# Side-chain swaps in a minibinder against an immunity protein 40 domain

The target was an immunity protein 40 domain-containing protein from a Deltaproteobacteria bacterium. Its site consisted mostly of strands and loops, mixing hydrophobic and aromatic side chains with aspartates.

Target sequence, possibly a single domain: MSKEEVFRVRQVYGPSGTINMRTNGSKKSDAILSVGRWLGDVGINSWALTREQALIALDKLEAEANGILGGDVLAEKSGVLRHNYDNWHCDPEQDESNSAFVFRSIMNTRTYIANYPDTECFFVIVTAL

Starting minibinder, 63 residues: MIKRITIIDEKTGKVYVVTLEELSESVKAHVFRMIKMNPDADEIVFYTRLPDGTKVKVIVELQ

Structure prediction before any mutation:
């Protein structure tokens, strides 16, 4: 019965007319990342992006001055996405400006994703904002 | 607030209960990414590698 008790995500205006959606990022980052495959069915509040989708998303996230905290790699096997234990991270440094962090974390992430050896993988990106 | 962190070695099945301070920087960063990704969760489960390459399942209980 827990499946049928799952609340539908509705675009429902509350008393103030706001839309209530549970996401782990900003509305702008969600719009950028939502080109990917939604992982909500496996309990992940994010999207799985192909390499091409991820690289394009990074350009858009950089334009929004949104840094990258890290991410995870998923492999597809028999139509199912599964973790493959590979991941990366980029933490803000002491006294680092936000613009410097954005530049460094985007560069690091772009390098990681572009150079990842397996072409059949998907990436989950966690933004700072 | 983190209540407990359990690490399970996927090859041997050995179970370790650790503090946040005992985690490497990479695994600690992974924990906080998962918390950010799941802000309302009571429990977070993810899979990663320890610095020595060991594949592990990590269970973070939140309060």
């Amino acid at each position: 019965m827990s499946k049928e008790e799952v609340f539908r995500v509705r675009q429902v205006y509350g008393p103030s007319g706001t839309i209530n959606m549970r996401t782990n990022g900003s509305k702008k980052s969600d719009a950028i990342l939502s080109v990917g495959r939604w992982l909500g069915d496996v309990g992940i509040n994010s999207w799985a992006l192909t390499r091409e989708q991820a690289l394009i998303a990074l350009d858009k996230l950089e334009a929004e001055a949104n840094g990258i905290l890290g991410g995870d790699v998923l492999a597809e096997k028999s139509g199912v996405l599964r973790h493959n234990y590979d991941n990366w991270h980029c933490d803000p440094e002491q006294d680092e400006s936000n613009s410097a962090f954005v530049f460094r974390s985007i560069m690091n992430t772009r390098t990681y994703i572009a150079n990842y050896p397996d072409t059949e993988c998907f990436f989950v990106i966690v933004t700072a904002l | 607030m983190i209540k407990r962190i359990t690490i399970i070695d996927e090859k041997t099945g050995k179970v370790y209960v650790v503090t946040l301070e005992e985690l490497s920087e990479s695994v600690k960063a992974h924990v906080f990414r998962m918390i950010k990704m799941n802000p309302d969760a009571d429990e977070i489960v993810f899979y990663t590698r320890l610095p020595d390459g060991t594949k592990v399942k990590v269970i973070v209980e939140l309060q």

The binder's helix lay against the target's strands, with R33 forming a salt bridge to target D72, while its third strand met target H83, Y85, D86 and N87. All structures and binding effects here were computed and would need confirming by experiment.

Each design was made from the parent, the best binder so far, and its swaps were kept only if it became the new parent. Residues belong to the binder unless marked as the target's.

## The helix and the third strand

Design 1 was M37Q+R49K. M37 had rested against target N24, S46 and V126, and R49 had touched target Y85 and paired with target D86. The complex was predicted to be far looser than the parent's. No reliable pose emerged; burying a polar amide beside a valine may have been costly.

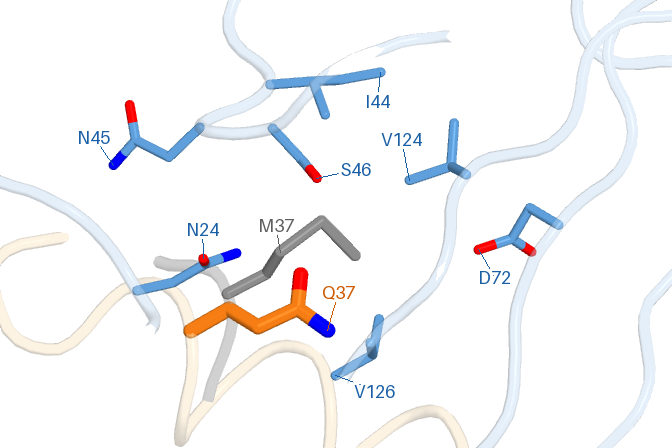
M37Q overlaid on the parent's pose near target N24, S46 and V126, with the old side chain gray, the new orange and target residues blue. Only one of the repeated predictions is pictured each time, with dashes for its possible hydrogen bonds; the text follows the consensus of the predictions, so the two can differ.

Design 2, S24D+K28R+M34H, changed two residues without steady contacts and helix residue M34, which grazed target D72. With these in place, the binder was predicted to outbind the parent, and replaced it. H34 hydrogen-bonded to target D72, and R33 gained contact with target H89. A polar partner probably suited the aspartate better than methionine, though no swap was isolated.

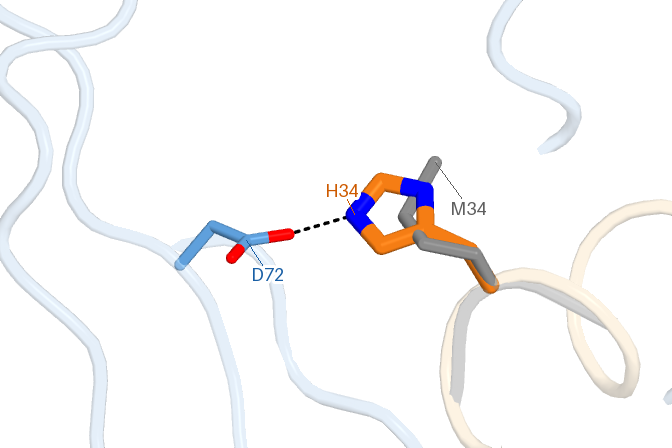
M34H beside target D72, with the old binder overlaid on the new pose.

Design 3 was K36R+E43Y+K55M. Helix residue K36 had bonded to the backbone of target N24 and T127, E43 had no steady partner, and K55 had touched target Y85. The variant performed far worse than the parent in the prediction. The pose shifted, R36 lost target N24 and L69, and Y43 reached target Y13 and G17. That extra surface apparently could not offset the rearrangement.

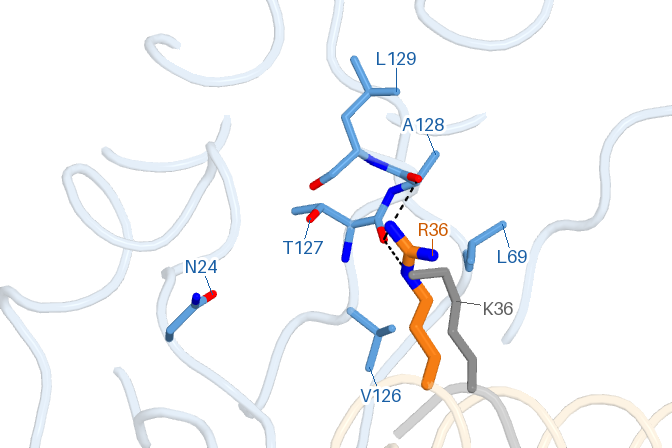
K36R among target N24, L69, T127 and A128.

Design 4 was S26M+E43M+Y47F. S26 had brushed target H89; on the third strand, E43 was free and Y47 lay against target H83 and Y85. The variant was expected to lose much affinity. F47 kept both neighbors and M26 met target H89, but the pose shifted and A29 lost that histidine. The larger residue at 26 may have displaced the helix.

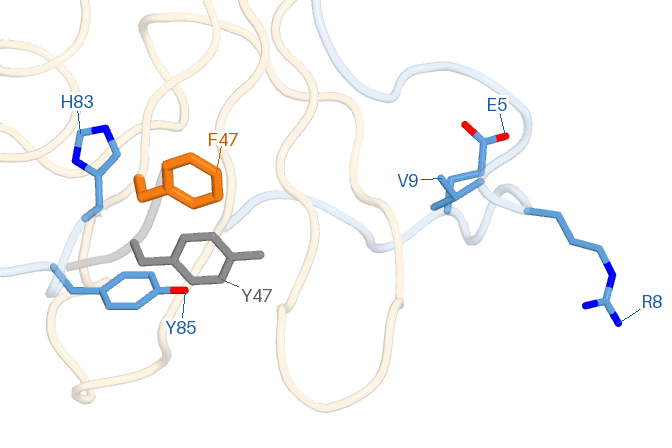
Y47F beside target H83 and Y85.

Design 5 was E25Q+N38D+E43G+T48N. Besides changing free E43, it altered the contact of E25 with target H89 and the hydrogen bonds from N38 to the target N45 backbone and T48 to target N87. Were the binder to take these on, the predicted result would be a large loss of binding. Its placement was uncertain; glycine may have weakened the third strand.

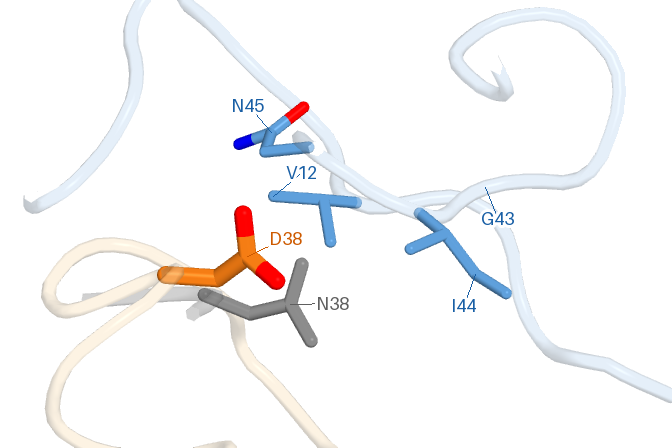
N38D overlaid on the parent's pose near target G43 and N45.

Design 6 introduced H30K+M37N+Y47N. H30 had hydrogen-bonded to target D72, M37 had touched target V126, and Y47 target H83 and Y85. The computed outcome was a steep decline in binding. No dependable pose remained, plausibly because two packing side chains had become small and polar together.

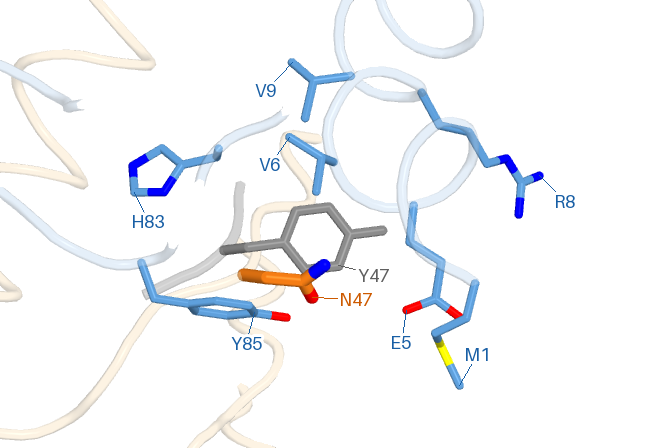
Y47N near target H83 and Y85.

## The end of the helix and the loops

Design 7, N38D+E43R, changed the loop residue bonded to the target N45 backbone and a free strand position. The complex was predicted to be about as tight as the parent's, and the parent stayed. In a shifted pose, D38 touched target N45 without the hydrogen bond, suggesting that the bond mattered little.

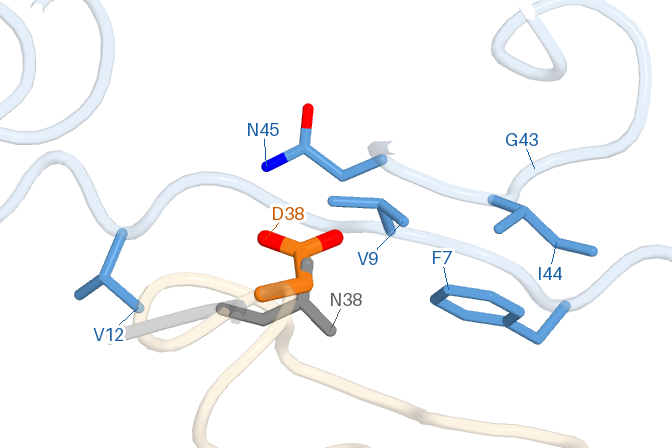
N38D near target G43, I44 and N45.

Design 8 was E10K+K36S+D40E+K57I. E10 had bonded to target Y85, and K36 had lain along target L69, V126 and A128; D40 grazed target R22, and K57 was free. With these swaps, the modelled binder fell far short of the parent. It found no convincing pose, perhaps partly because serine was too short for the lysine's packing and backbone bonds.

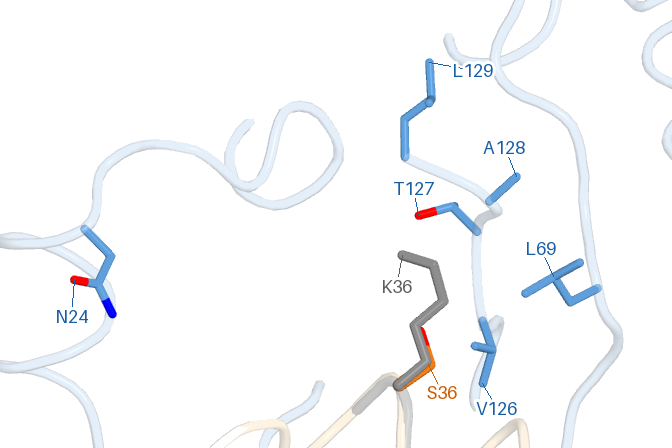
K36S near target N24, L69 and T127.

Design 9, K36R+Y47T, changed that lysine and the tyrosine against target H83 and Y85. The variant was predicted to perform worse than the parent. R36 lost target N24 and L69, T47 lost target H83, and R33 also left target L69. Arginine may have fitted less well than lysine, and threonine covered less surface than a ring.

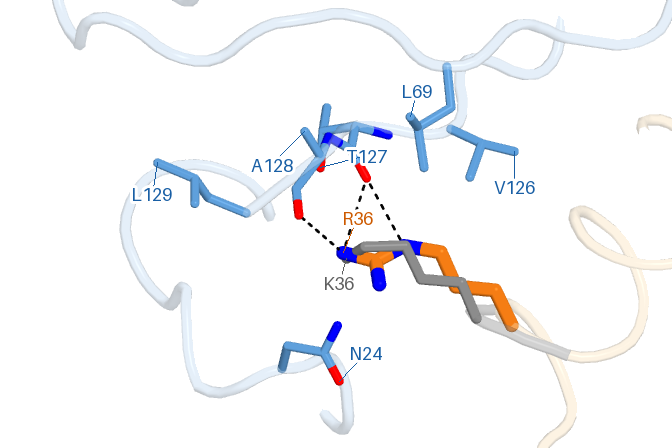
K36R beside target V126, T127 and A128.

## Around target D72, Y85 and D86

Design 10, H30F+N38A, replaced the side chains bonded to target D72 and the target N45 backbone, respectively. The variant was expected to lose affinity sharply. It could not be placed reliably. Since design 7 had tolerated losing the N38 bond, a bulky nonpolar ring beside the aspartate seemed the likelier cause.

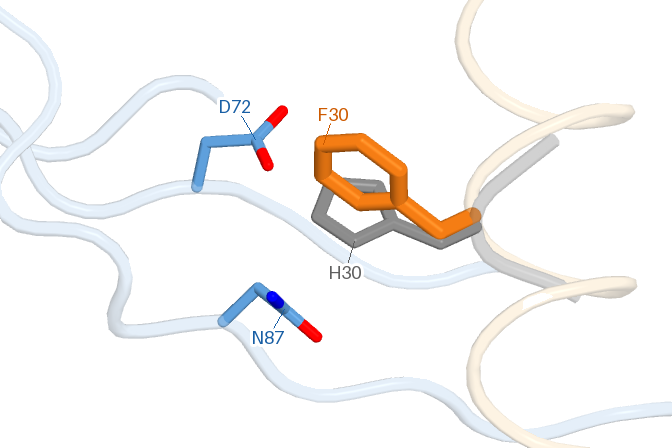
H30F near target D72 and N87.

Design 11 was E43D+R49K. E43 had no steady partner, while R49 engaged target Y85 and D86. Taking these on would, by prediction, weaken binding. K49 kept both packing and salt bridge, though the pose shifted and K36 traded a backbone bond from target T127 to A128. The contacts did not clearly explain the loss.

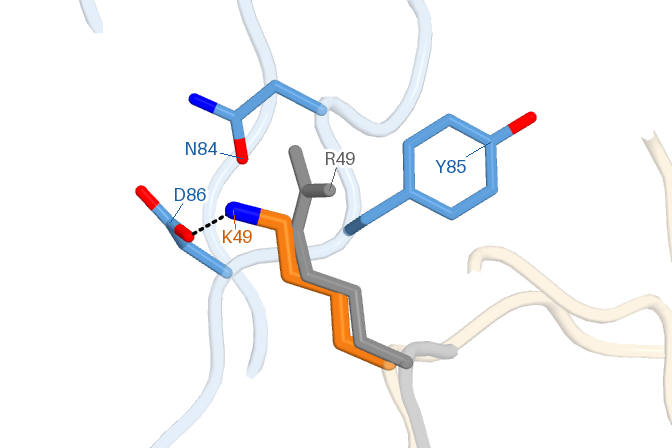
R49K beside target Y85 and D86.

Design 12 introduced E25D+R33Q+N38R+K55M. R33 had spanned target L69, G70, H89 and V126, bonding to target N87 and the W88 backbone. E25, N38 and K55 had met target H89, N45 and Y85, respectively. The computed outcome was much weaker binding. No trustworthy pose emerged; losing the central arginine was a plausible contributor.

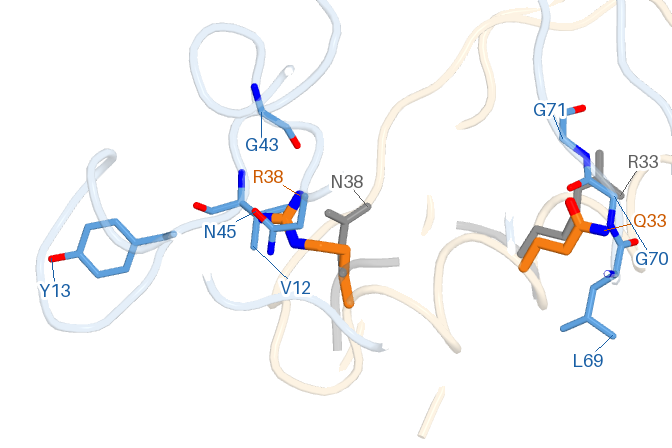
R33Q+N38R overlaid on the parent's pose near target N45, L69 and G70.

Design 13 was E25Q+H30R+M37L+Y47R. E25 had sat near the like charge of target D91, H30 had bonded to target D72, M37 had touched target V126, and Y47 target H83 and Y85. The modelled complex was far looser than the parent's. Yet Q25 bonded to target D91, R30 and R33 both paired with target D72, L37 met target N24, N45 and V126, and R47 bonded to target Y85. These contacts left the loss unexplained, though burying added charges can be costly.

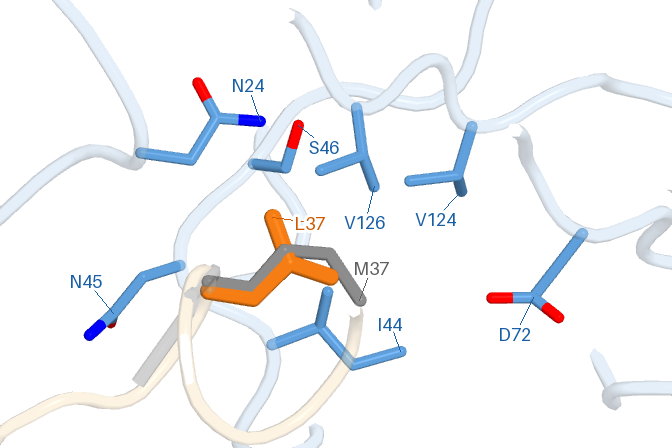
M37L among target N24, N45 and V126.

Design 14, E10F+R33H+H34K, changed the central arginine along with the hydrogen bonds from E10 to target Y85 and H34 to target D72. With these in place, the binder was predicted to underperform the parent. It docked differently, with F10 on target L69, P92 and A128, H33 on target Y85, and K34 paired with target D72. R33 may have been needed to hold the original orientation.

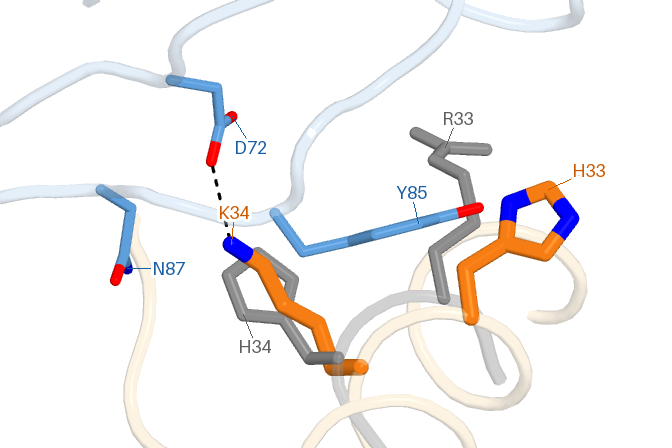
R33H+H34K near target D72 and Y85, with the old binder overlaid on the new pose.

Design 15 was H30G+M37L. H30 had contacted target D72 and N87, and M37 target V126. The variant was expected to gain affinity and became the parent. G30 made no steady contact, but R33 now paired with target D72 and touched target G71, giving up target L69, N87 and H89. L37 kept target V126 and added a backbone hydrogen bond to target N45. Glycine may have made room for R33, although neither swap was tested alone.

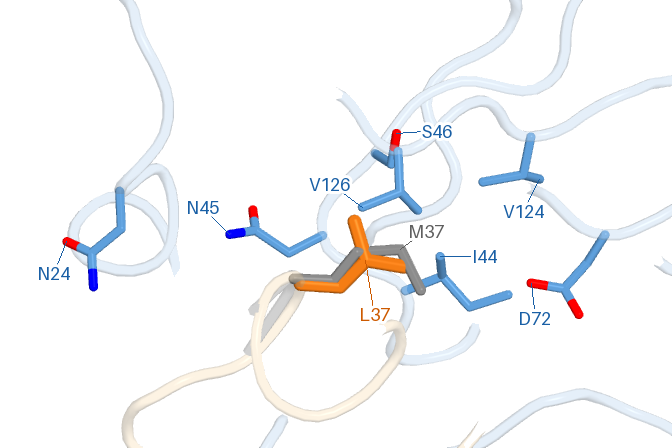
M37L near target N45, S46 and V126.

## The rim near target Y85, N87 and H89

Design 16 was E10I+K36W+A41M+R49M. E10 had bonded to target Y85, K36 had touched target L69 and A128, A41 had grazed target V9, and R49 had paired with target D86. Adopting these swaps would bring a large predicted loss of binding. No credible pose remained, perhaps because three charged interface residues had turned hydrophobic.

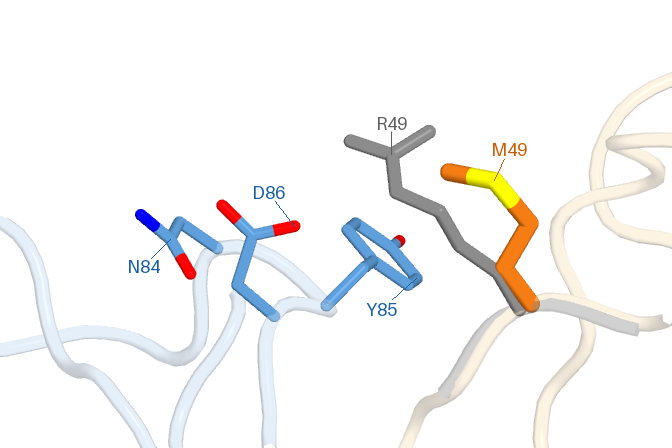
R49M overlaid on the parent's pose near target Y85 and D86.

Design 17 introduced K11E+S26P+H34R. K11 was free, S26 had brushed target H89, and H34 had touched target F7 and bonded to target D72. The computed outcome was a decline in binding. In a shifted pose, P26 met target H89, and R34 paired with target D72 but lost target F7. Histidine's compact shape may have mattered more than added charge.

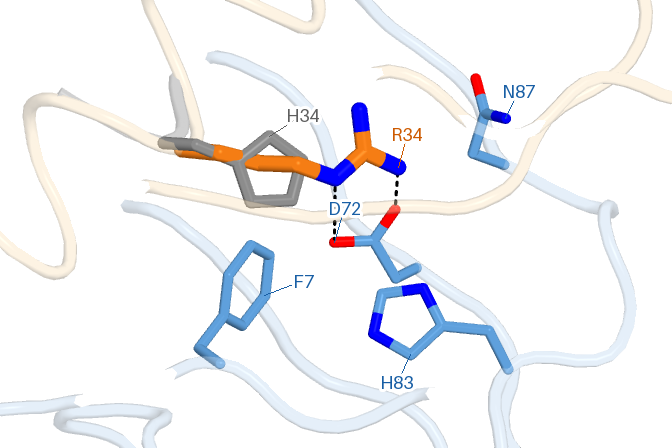
H34R near target F7 and D72.

Design 18 was E10W+D42Q+T48W. E10 and T48 had hydrogen-bonded to target Y85 and N87, respectively, while D42 was free. The complex was predicted to be much looser than the parent's. Its pose was unresolved; two large rings may not have fitted where smaller polar groups had sat.

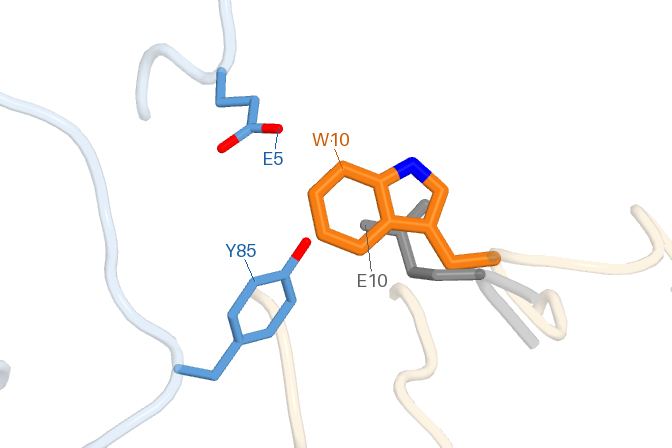
E10W overlaid on the parent's pose near target E5 and Y85.

Design 19 was K14D+S26N+V27T+A29S. K14 and V27 lacked steady contacts; early in the helix, S26 had grazed target H89 and A29 had rested on it. With these in place, the binder was predicted to outbind the parent, and all were kept. N26 hydrogen-bonded to target N87 and H89, S29 to target D91, and K36 to the target T127 backbone. Small polar groups probably suited this polar edge, though their contributions were not separated.

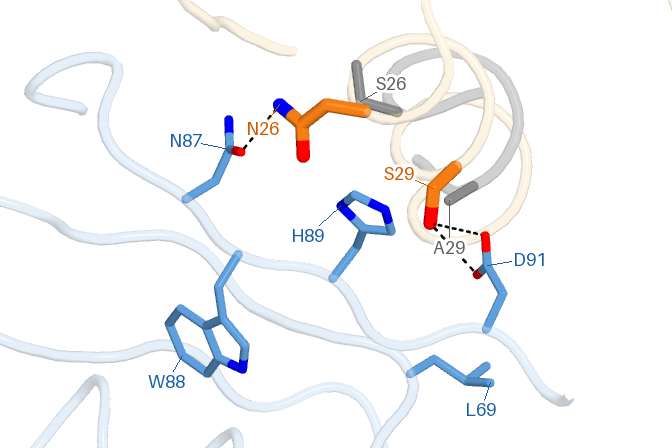
S26N+A29S near target N87, H89 and D91.

## The whole interface

Design 19 was the best overall, predicted to bind far better than the start and in a confident pose. It carried K14D+S24D+S26N+V27T+K28R+A29S+H30G+M34H+M37L.

Final sequence: MIKRITIIDEKTGDVYVVTLEELDENTRSGVFRHIKLNPDADEIVFYTRLPDGTKVKVIVELQ

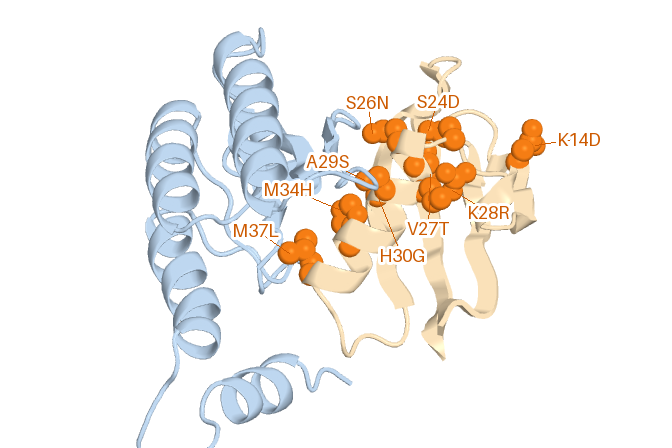
The final complex, with the target pale blue, the binder pale orange and side chains differing from the start as orange spheres.

Because swaps came in groups, preferences at single positions remained inferences. On the helix, the predictions favored arginine at 33 and histidine at 34 facing target D72, glycine at 30, lysine at 36 reaching the target backbone, and leucine at 37 against target V126. Small hydrogen-bonding residues at 26 and 29 suited target N87, H89 and D91. Around target Y85, they favored keeping E10, tyrosine at 47, threonine at 48, arginine at 49 and K55.

They disfavored designs with bulky replacements at 30 or 48, polar amides at 37, or substitutes for R33, K36, Y47 and R49, even conservative ones. Extra salt bridges to target D72 did not by themselves ensure better predicted binding.